Scientist: The binder covers a helical surface on a tetratricopeptide repeat protein from Bacillales, where acidic side chains surround a leucine patch.

The target sequence is: MSVDQNLLGKVLEKEGKIDEAILLYEENVEKGFDGSFPYDRLSIIYRKQGKFADEIRILEKAISVFEKVNKQRPDRDPKLHQYKKRLEKAKKLME

The starting nanobody is: DVQLQASGGGSVQAGGSLRLSCVASQNINTFIWMGWYRQVPGSQRERVALIGKSATVYAGSVEGRFTISRDNAKNSIYLQMNNLKPEDSAVYYCRANKGRSYWGQGTQVTVSS

Predicted starting complex, target first:
């Protein structure tokens, strides 16, 4: 897991290097990072870019990861709810 | 599935150059990203460079010396390694991601003092 990768991605976003930030977030997402940050950032970025298929892919991965985290973790259920709602909206936008 | 074939490794003296190649069995335009990783025995694989459709990212230890590139027509990515140092000696692996990752066989790079 790479918290440092998320921090570097955040710096790159602030510097306007969005595509570089995407690469770092995507690597962390592929590893199944068990915090919300890379999923939240990528889904927002892809929504702004109109890349709804990529947004959906990220939200589905986030749901898969958060269904497997400790059930007592305080952010688990709120994030699952949020991701599922965002997923439904994104799917409608692709229709 | 995706198959990746890495080549171009070898032995060189410090200060020398090598160029690694990785050929994919599928159109690389379909990948989210590709990259090069390296591993010294007893250590974890470490990221060297990543390449997407419009961006590259490098490890700090190689920035300015290594250049990752892609050639869509040849379904290949490359790693141009300049000013090589003994600490760059490792097995280099090509990686490609299409929702999940695929790894190539490694190619040995050995840099002598």
């Amino acid at each position: 897991m790479s918290v440092d990768q998320n921090l570097l991605g955040k710096v790159l976003e602030k510097e306007g290097k969005i595509d570089e930030a995407i690469l770092l977030y995507e690597e962390n997402v592929e590893k199944g990072f068990d915090g919300s940050f890379p999923y939240d950032r990528l889904s927002i970025i892809y929504r702004k870019q109109g890349k709804f298929a990529d947004e959906i892919r990220i939200l589905e991965k986030a749901i898969s990861v958060f269904e497997k985290v400790n059930k007592q973790r305080p952010d688990r259920d709120p994030k699952l709810h949020q991701y599922k709602k965002r997923l439904e909206k994104a799917k409608k936008l692709m229709e | 599935d995706v198959q990746l074939q890495a080549s171009g490794g070898g032995s060189v003296q410090a200060g020398g150059s090598l160029r690694l190649s990785c050929v994919a069995s599928q159109n690389i335009n379909t990948f989210i990203w590709m990259g090069w990783y390296r591993q010294v025995p007893g250590s974890q694989r470490e990221r060297v460079a990543l390449i997407g459709k419009s961006a590259t990212v490098y490890a700090g230890s190689v920035e300015g010396r290594f250049t990752i590139s892609r050639d869509n027509a040849k379904n290949s990515i490359y790693l141009q390694m300049n000013n090589l140092k003994p600490e760059d000696s490792a097995v280099y692996y090509c990686r490609a991601n299409k929702g999940r990752s695929y790894w190539g066989q490694g190619t040995q790079v050995t840099v002598s003092s």

What holds them together?

Colleague: Numbering each chain sequentially, the binder's CDR2 covers target D19, E20, L23 and L24. Its framework residues Y37 and R47, with R95 in CDR3, make polar contacts with target E27. All structures and outcomes here are computed predictions, with no measurements behind them.

Scientist: In CDR2, I51 only grazes target L23. Does I51→Q improve recognition?

Colleague: No, predicted recognition worsens. Glutamine still grazes that leucine, and binder S101 gains contact with target E30, but binder I32 and W33 lose their packing on target E26 and E27, respectively. Isoleucine may help support the neighbouring loop.

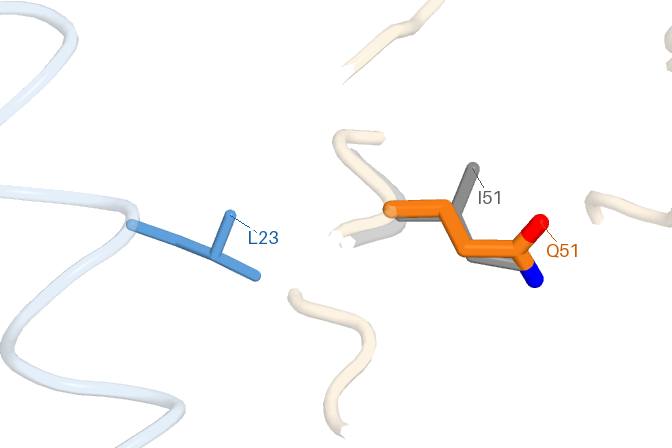
I51→Q beside target L23, with the old side chain gray, the new one orange and target residues blue. Here and below, any dashes link polar atoms that lie close in one sampled model; only those that persist from model to model count as bonds in the text.

Scientist: A55 rests against target D19 and E20, while T56 skims target E20 and L23. With A55→W and T56→Y together, would binding stay the same?

Colleague: No, it is predicted to fall sharply. The mutant has no reliable placement on the target. Two aromatic rings may crowd CDR2, though neither edit can be blamed alone.

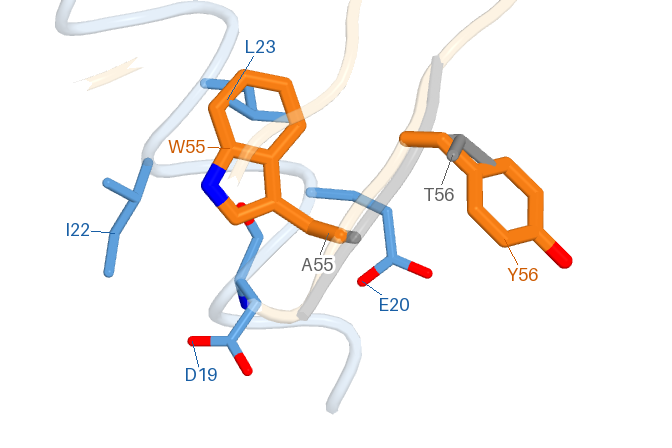
A55→W and T56→Y, overlaid on the earlier pose, near target D19, E20, I22 and L23.

Scientist: What does T56→S do to affinity, at that same light contact with target E20 and L23?

Colleague: It raises predicted affinity, and this mutant becomes the running best. Serine keeps the hydroxyl and drops a methyl group. It skims the same residues, so the contacts don't explain the gain.

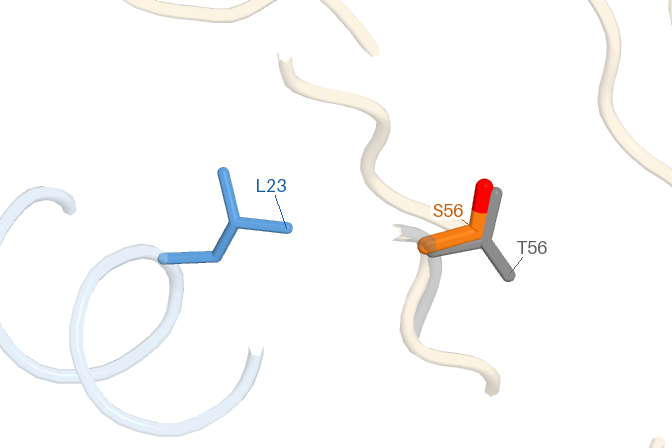
T56→S beside target L23.

Scientist: In CDR1, I32 lies against target E26 and R57. Does I32→W raise, lower or preserve binding?

Colleague: It greatly lowers predicted binding. No dependable bound arrangement emerges, perhaps because the rigid indole is too broad for that space.

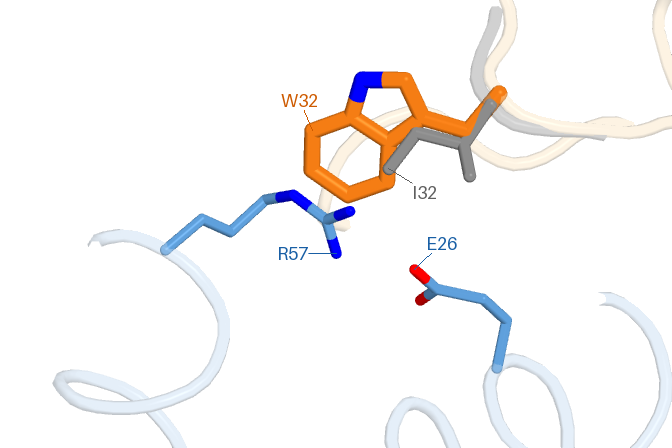
I32→W beside target E26 and R57.

Scientist: In the running best, L50 in CDR2 contacts target L23 and E27, and R95 forms salt bridges with target E27 and E30. Do L50→A and R95Q together undermine the interface?

Colleague: Yes, severely, in the predictions. Alanine hardly reaches target L23, and glutamine finds no lasting partner. Lost packing and lost charge pairing could both matter, but this mutant cannot separate them.

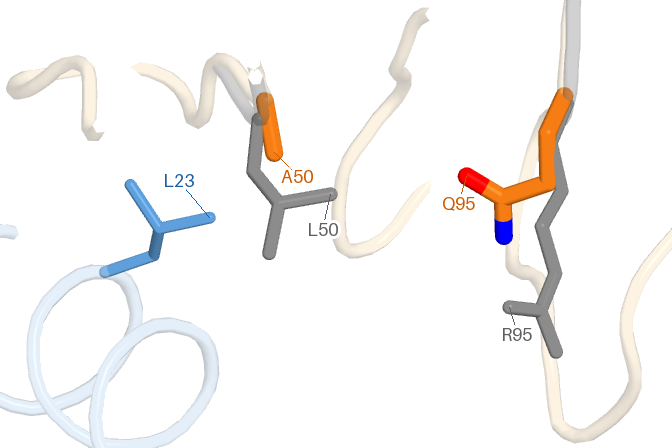
L50→A and R95→Q near target L23, with the old binder overlaid on the new pose.

Scientist: S101 in CDR3 hydrogen-bonds to target E30. Does S101→G improve recognition?

Colleague: Yes, predicted recognition improves, and the edit joins T56→S in the running best. Glycine bonds to the same glutamate through its backbone. Its flexibility may let the loop make that bond with less strain.

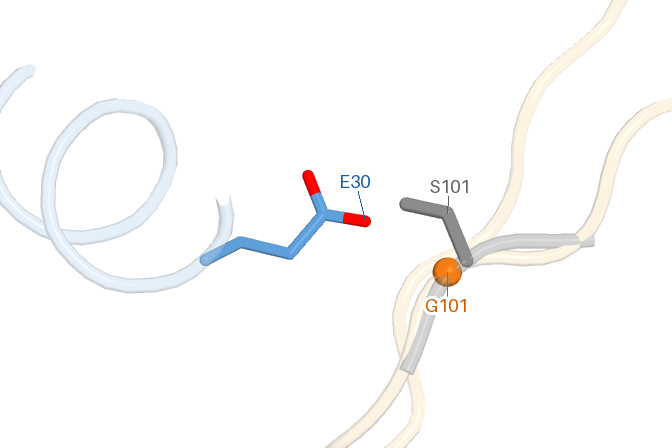
S101→G beside target E30.

Scientist: L50 now rests on target E27. If L50→F were the only difference, would binding stay the same?

Colleague: No, computed binding drops steeply. Phenylalanine still meets target E27, and binder N97 gains a hydrogen bond to target E30, so the contacts offer no clear cause. A flat, rigid ring may fit poorly here.

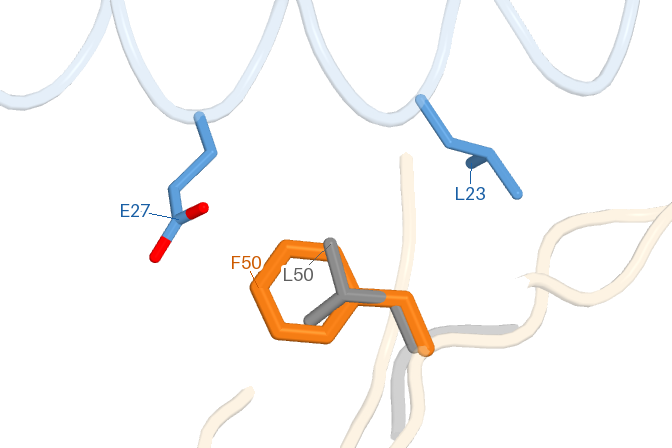
L50→F beside target L23 and E27.

Scientist: R100 in CDR3 just brushes target E30. What does R100→V do to affinity?

Colleague: Nothing meaningful; predicted affinity holds steady, and the running best stays. Valine makes no persistent target contact, suggesting that this arginine contributes little despite the nearby acid.

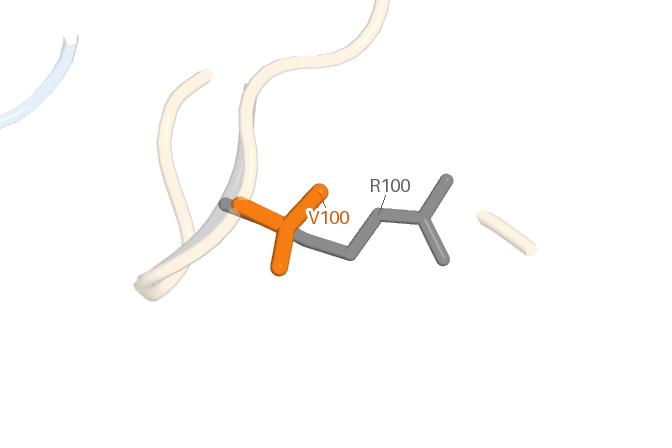
R100→V, with no target residue close enough to draw.

Scientist: G52 in CDR2 lightly touches target L23. Does G52→S raise, lower or preserve binding?

Colleague: It lowers modelled binding substantially. Serine hydrogen-bonds to target E20, but the binder sits differently. The original fit may need glycine's small size or backbone freedom, which a new bond need not repay.

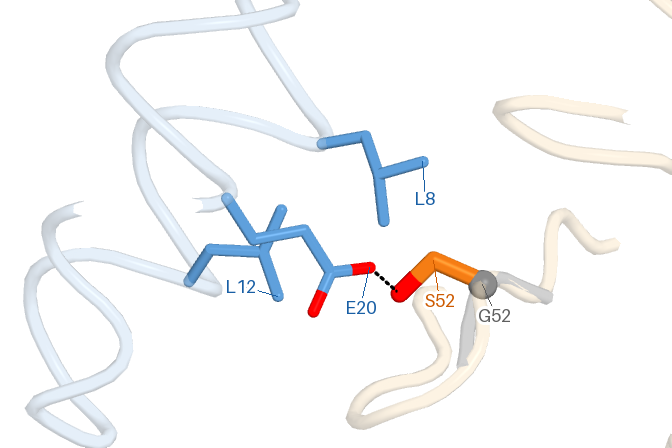
G52→S with target L8, L12 and E20, the old binder overlaid on the new pose.

Scientist: Does I32→R undermine the running best, where isoleucine leans on target E26 and R57?

Colleague: No, it keeps pace in the predictions, though it isn't carried forward. Arginine forms a salt bridge with target D54 while lying against the positively charged target R57, so attraction and repulsion may cancel. Binder N97 also trades packing for a hydrogen bond at target E30.

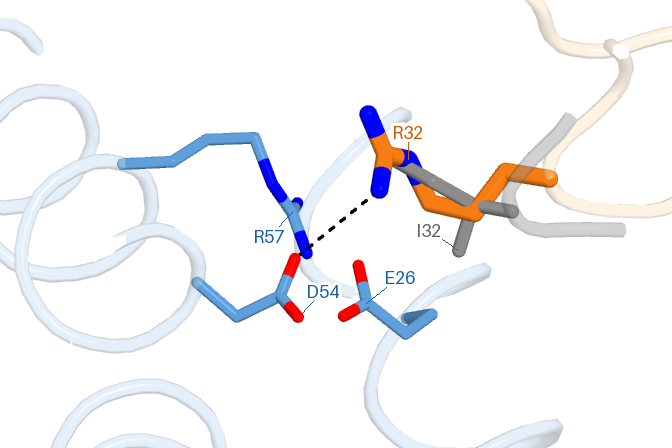
I32→R among target E26, D54 and R57.

Scientist: Back at the glycine grazing target L23, does G52→Q improve recognition?

Colleague: No, predicted recognition is much poorer. Both glutamine and binder L50 now press against target L23, and binder N97 hydrogen-bonds to target E30. As with serine, added contacts accompany a loss, suggesting that the loop's shape depends on glycine.

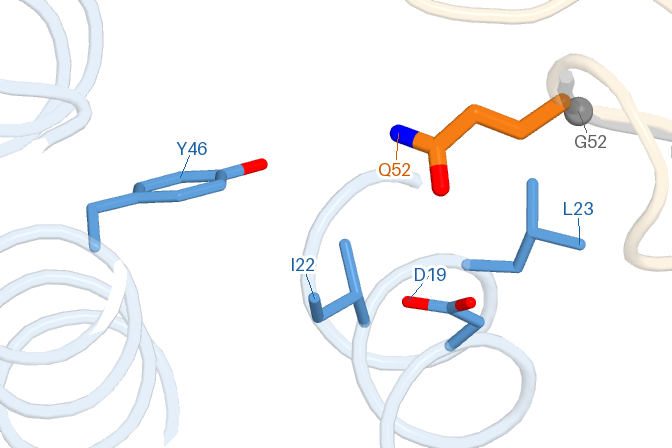
G52→Q near target D19, I22, L23 and Y46.

Scientist: S56 skims target E20 and L23. With only S56→F changed, would binding stay the same?

Colleague: No, it is expected to decrease. The ring still only skims them, while binder R47 and L50 gain packing on target E27 and L23, respectively. That doesn't explain the loss, but serine also outperforms threonine, so small size may matter.

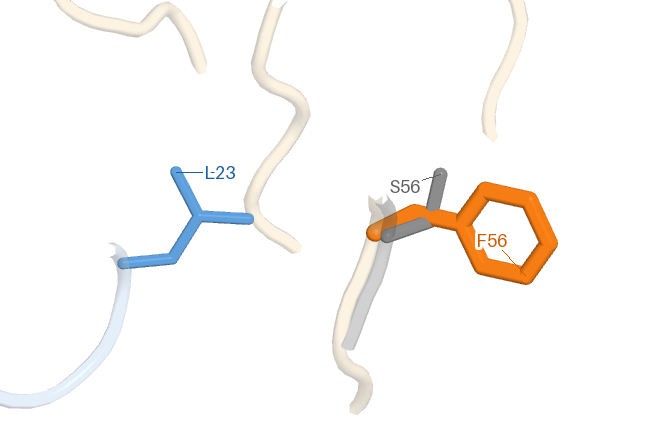
S56→F beside target L23.

Scientist: The binder's V57, in CDR2, sits against target E20 and L24. What does V57→W do to affinity?

Colleague: It lowers predicted affinity. Tryptophan keeps target L24 but loses E20. Binder R47 gains packing on target E27 as binder L50 loses it, and also approaches the like-charged target K31. The extra bulk may shift the interface unfavorably.

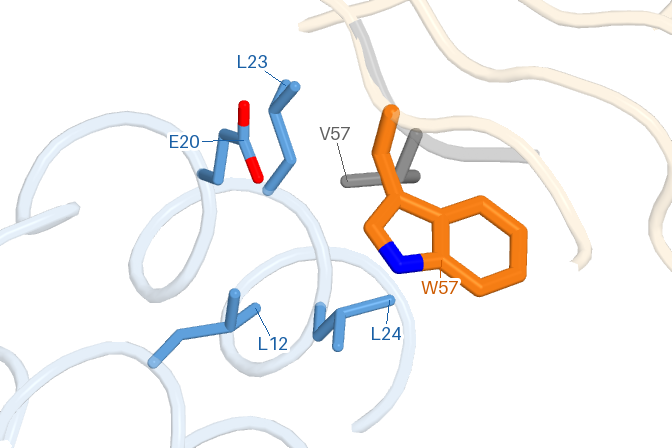
V57→W among target L12, E20, L23 and L24.

Scientist: Does L50→V, replacing the leucine against target E27, raise, lower or preserve binding?

Colleague: It lowers predicted binding sharply. Valine loses that contact and scarcely reaches target L23. It is probably too short to span the gap.

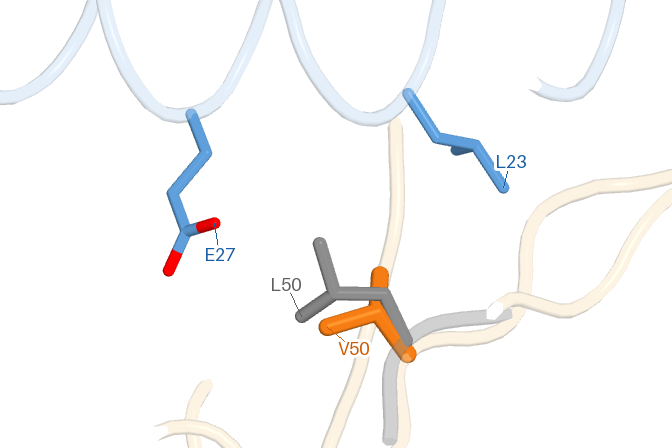
L50→V beside target L23 and E27.

Scientist: With L50 against target E27 and R100 brushing target E30, do L50→M and R100→V together undermine the running best?

Colleague: No, they are predicted to build on it, and both are carried forward. Methionine contacts target L23 and E27, valine brushes target E30, and binder N97 gains a hydrogen bond to that glutamate. Since R100→V alone changes little, methionine probably supplies the gain. Its long, unbranched chain may reach farther than valine and adapt better than leucine or phenylalanine.

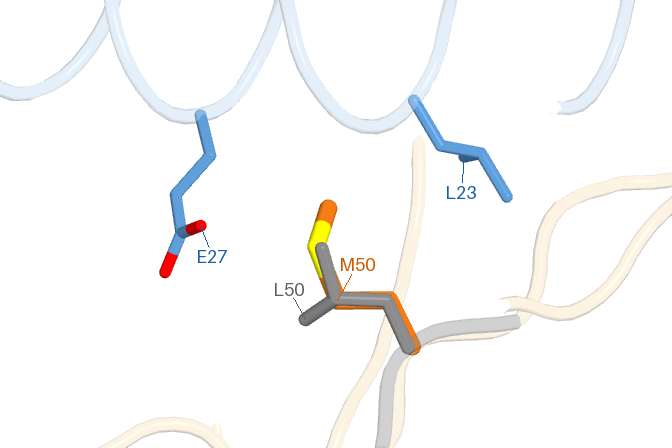
L50→M beside target L23 and E27.

Scientist: S56 still skims target E20 and L23, and R95 now pairs with target E30. Do S56→W and R95→Y improve recognition?

Colleague: No, predicted recognition worsens greatly, and the mutant's placement is uncertain. Bulk in CDR2 and removal of a salt bridge are both plausible causes, with neither isolated here.

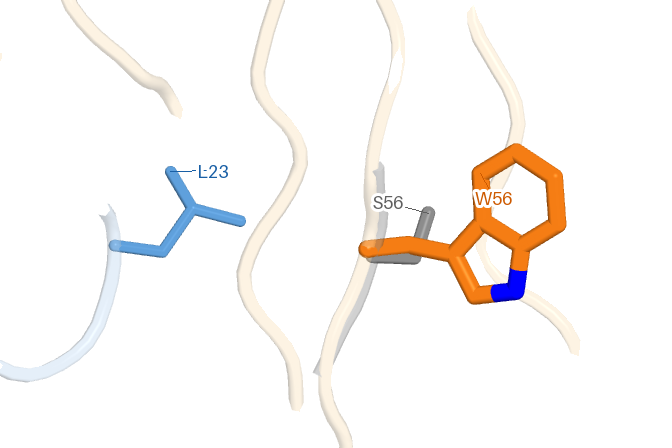
S56→W near target L23, with the mutant overlaid on the earlier pose.

Scientist: M50 spans target L23 and E27. If M50→F were the only difference, would binding stay the same?

Colleague: No, predicted binding falls a long way. Phenylalanine retains only target E27, and binder W33 loses its packing on target E30. Again, the ring seems to be the wrong shape.

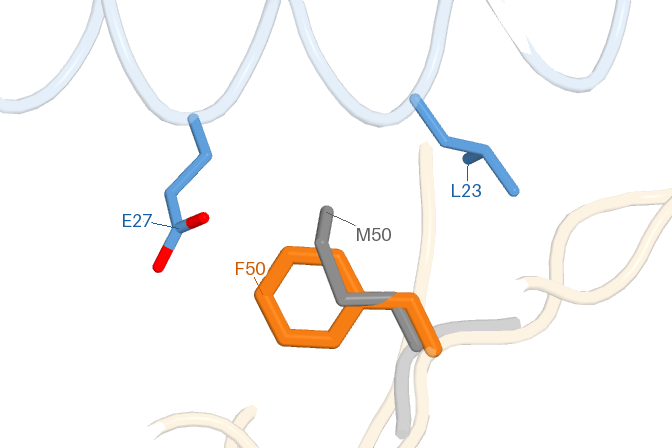
M50→F beside target L23 and E27.

Scientist: Which design comes out best overall?

Colleague: The one carrying L50→M, T56→S, R100→V and S101→G. It is predicted to be far better than the start, with a confidently modelled interface.

Its sequence is: DVQLQASGGGSVQAGGSLRLSCVASQNINTFIWMGWYRQVPGSQRERVAMIGKSASVYAGSVEGRFTISRDNAKNSIYLQMNNLKPEDSAVYYCRANKGVGYWGQGTQVTVSS

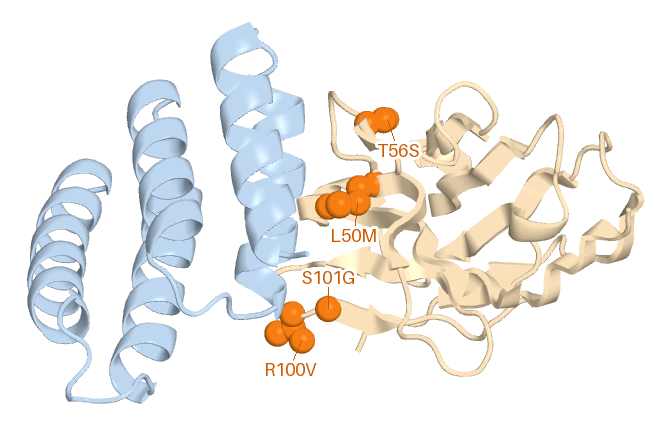
The final complex, with the target pale blue, the binder pale orange and side chains that differ from the start as orange spheres.

Scientist: So what does this target want from a binder?

Colleague: The predictions favor polar partners for its acids and modestly sized side chains over its leucines. Binder Y37 and R47 engage target E27, with R47 also bonding to target Q5. Binder R95 and N97 hold target E30, and binder S54 bonds to target D19, though none of these polar contacts is tested alone.

For packing, they favor flexible methionine at binder position 50, alongside I32, W33, A55 and V57. They prefer glycine at 52 and 101 and serine at 56, and tolerate arginine at 32 and valine at 100. They disfavor valine or phenylalanine at 50, glutamine at 51, added side chains at 52, and large aromatics at 32, 56 and 57.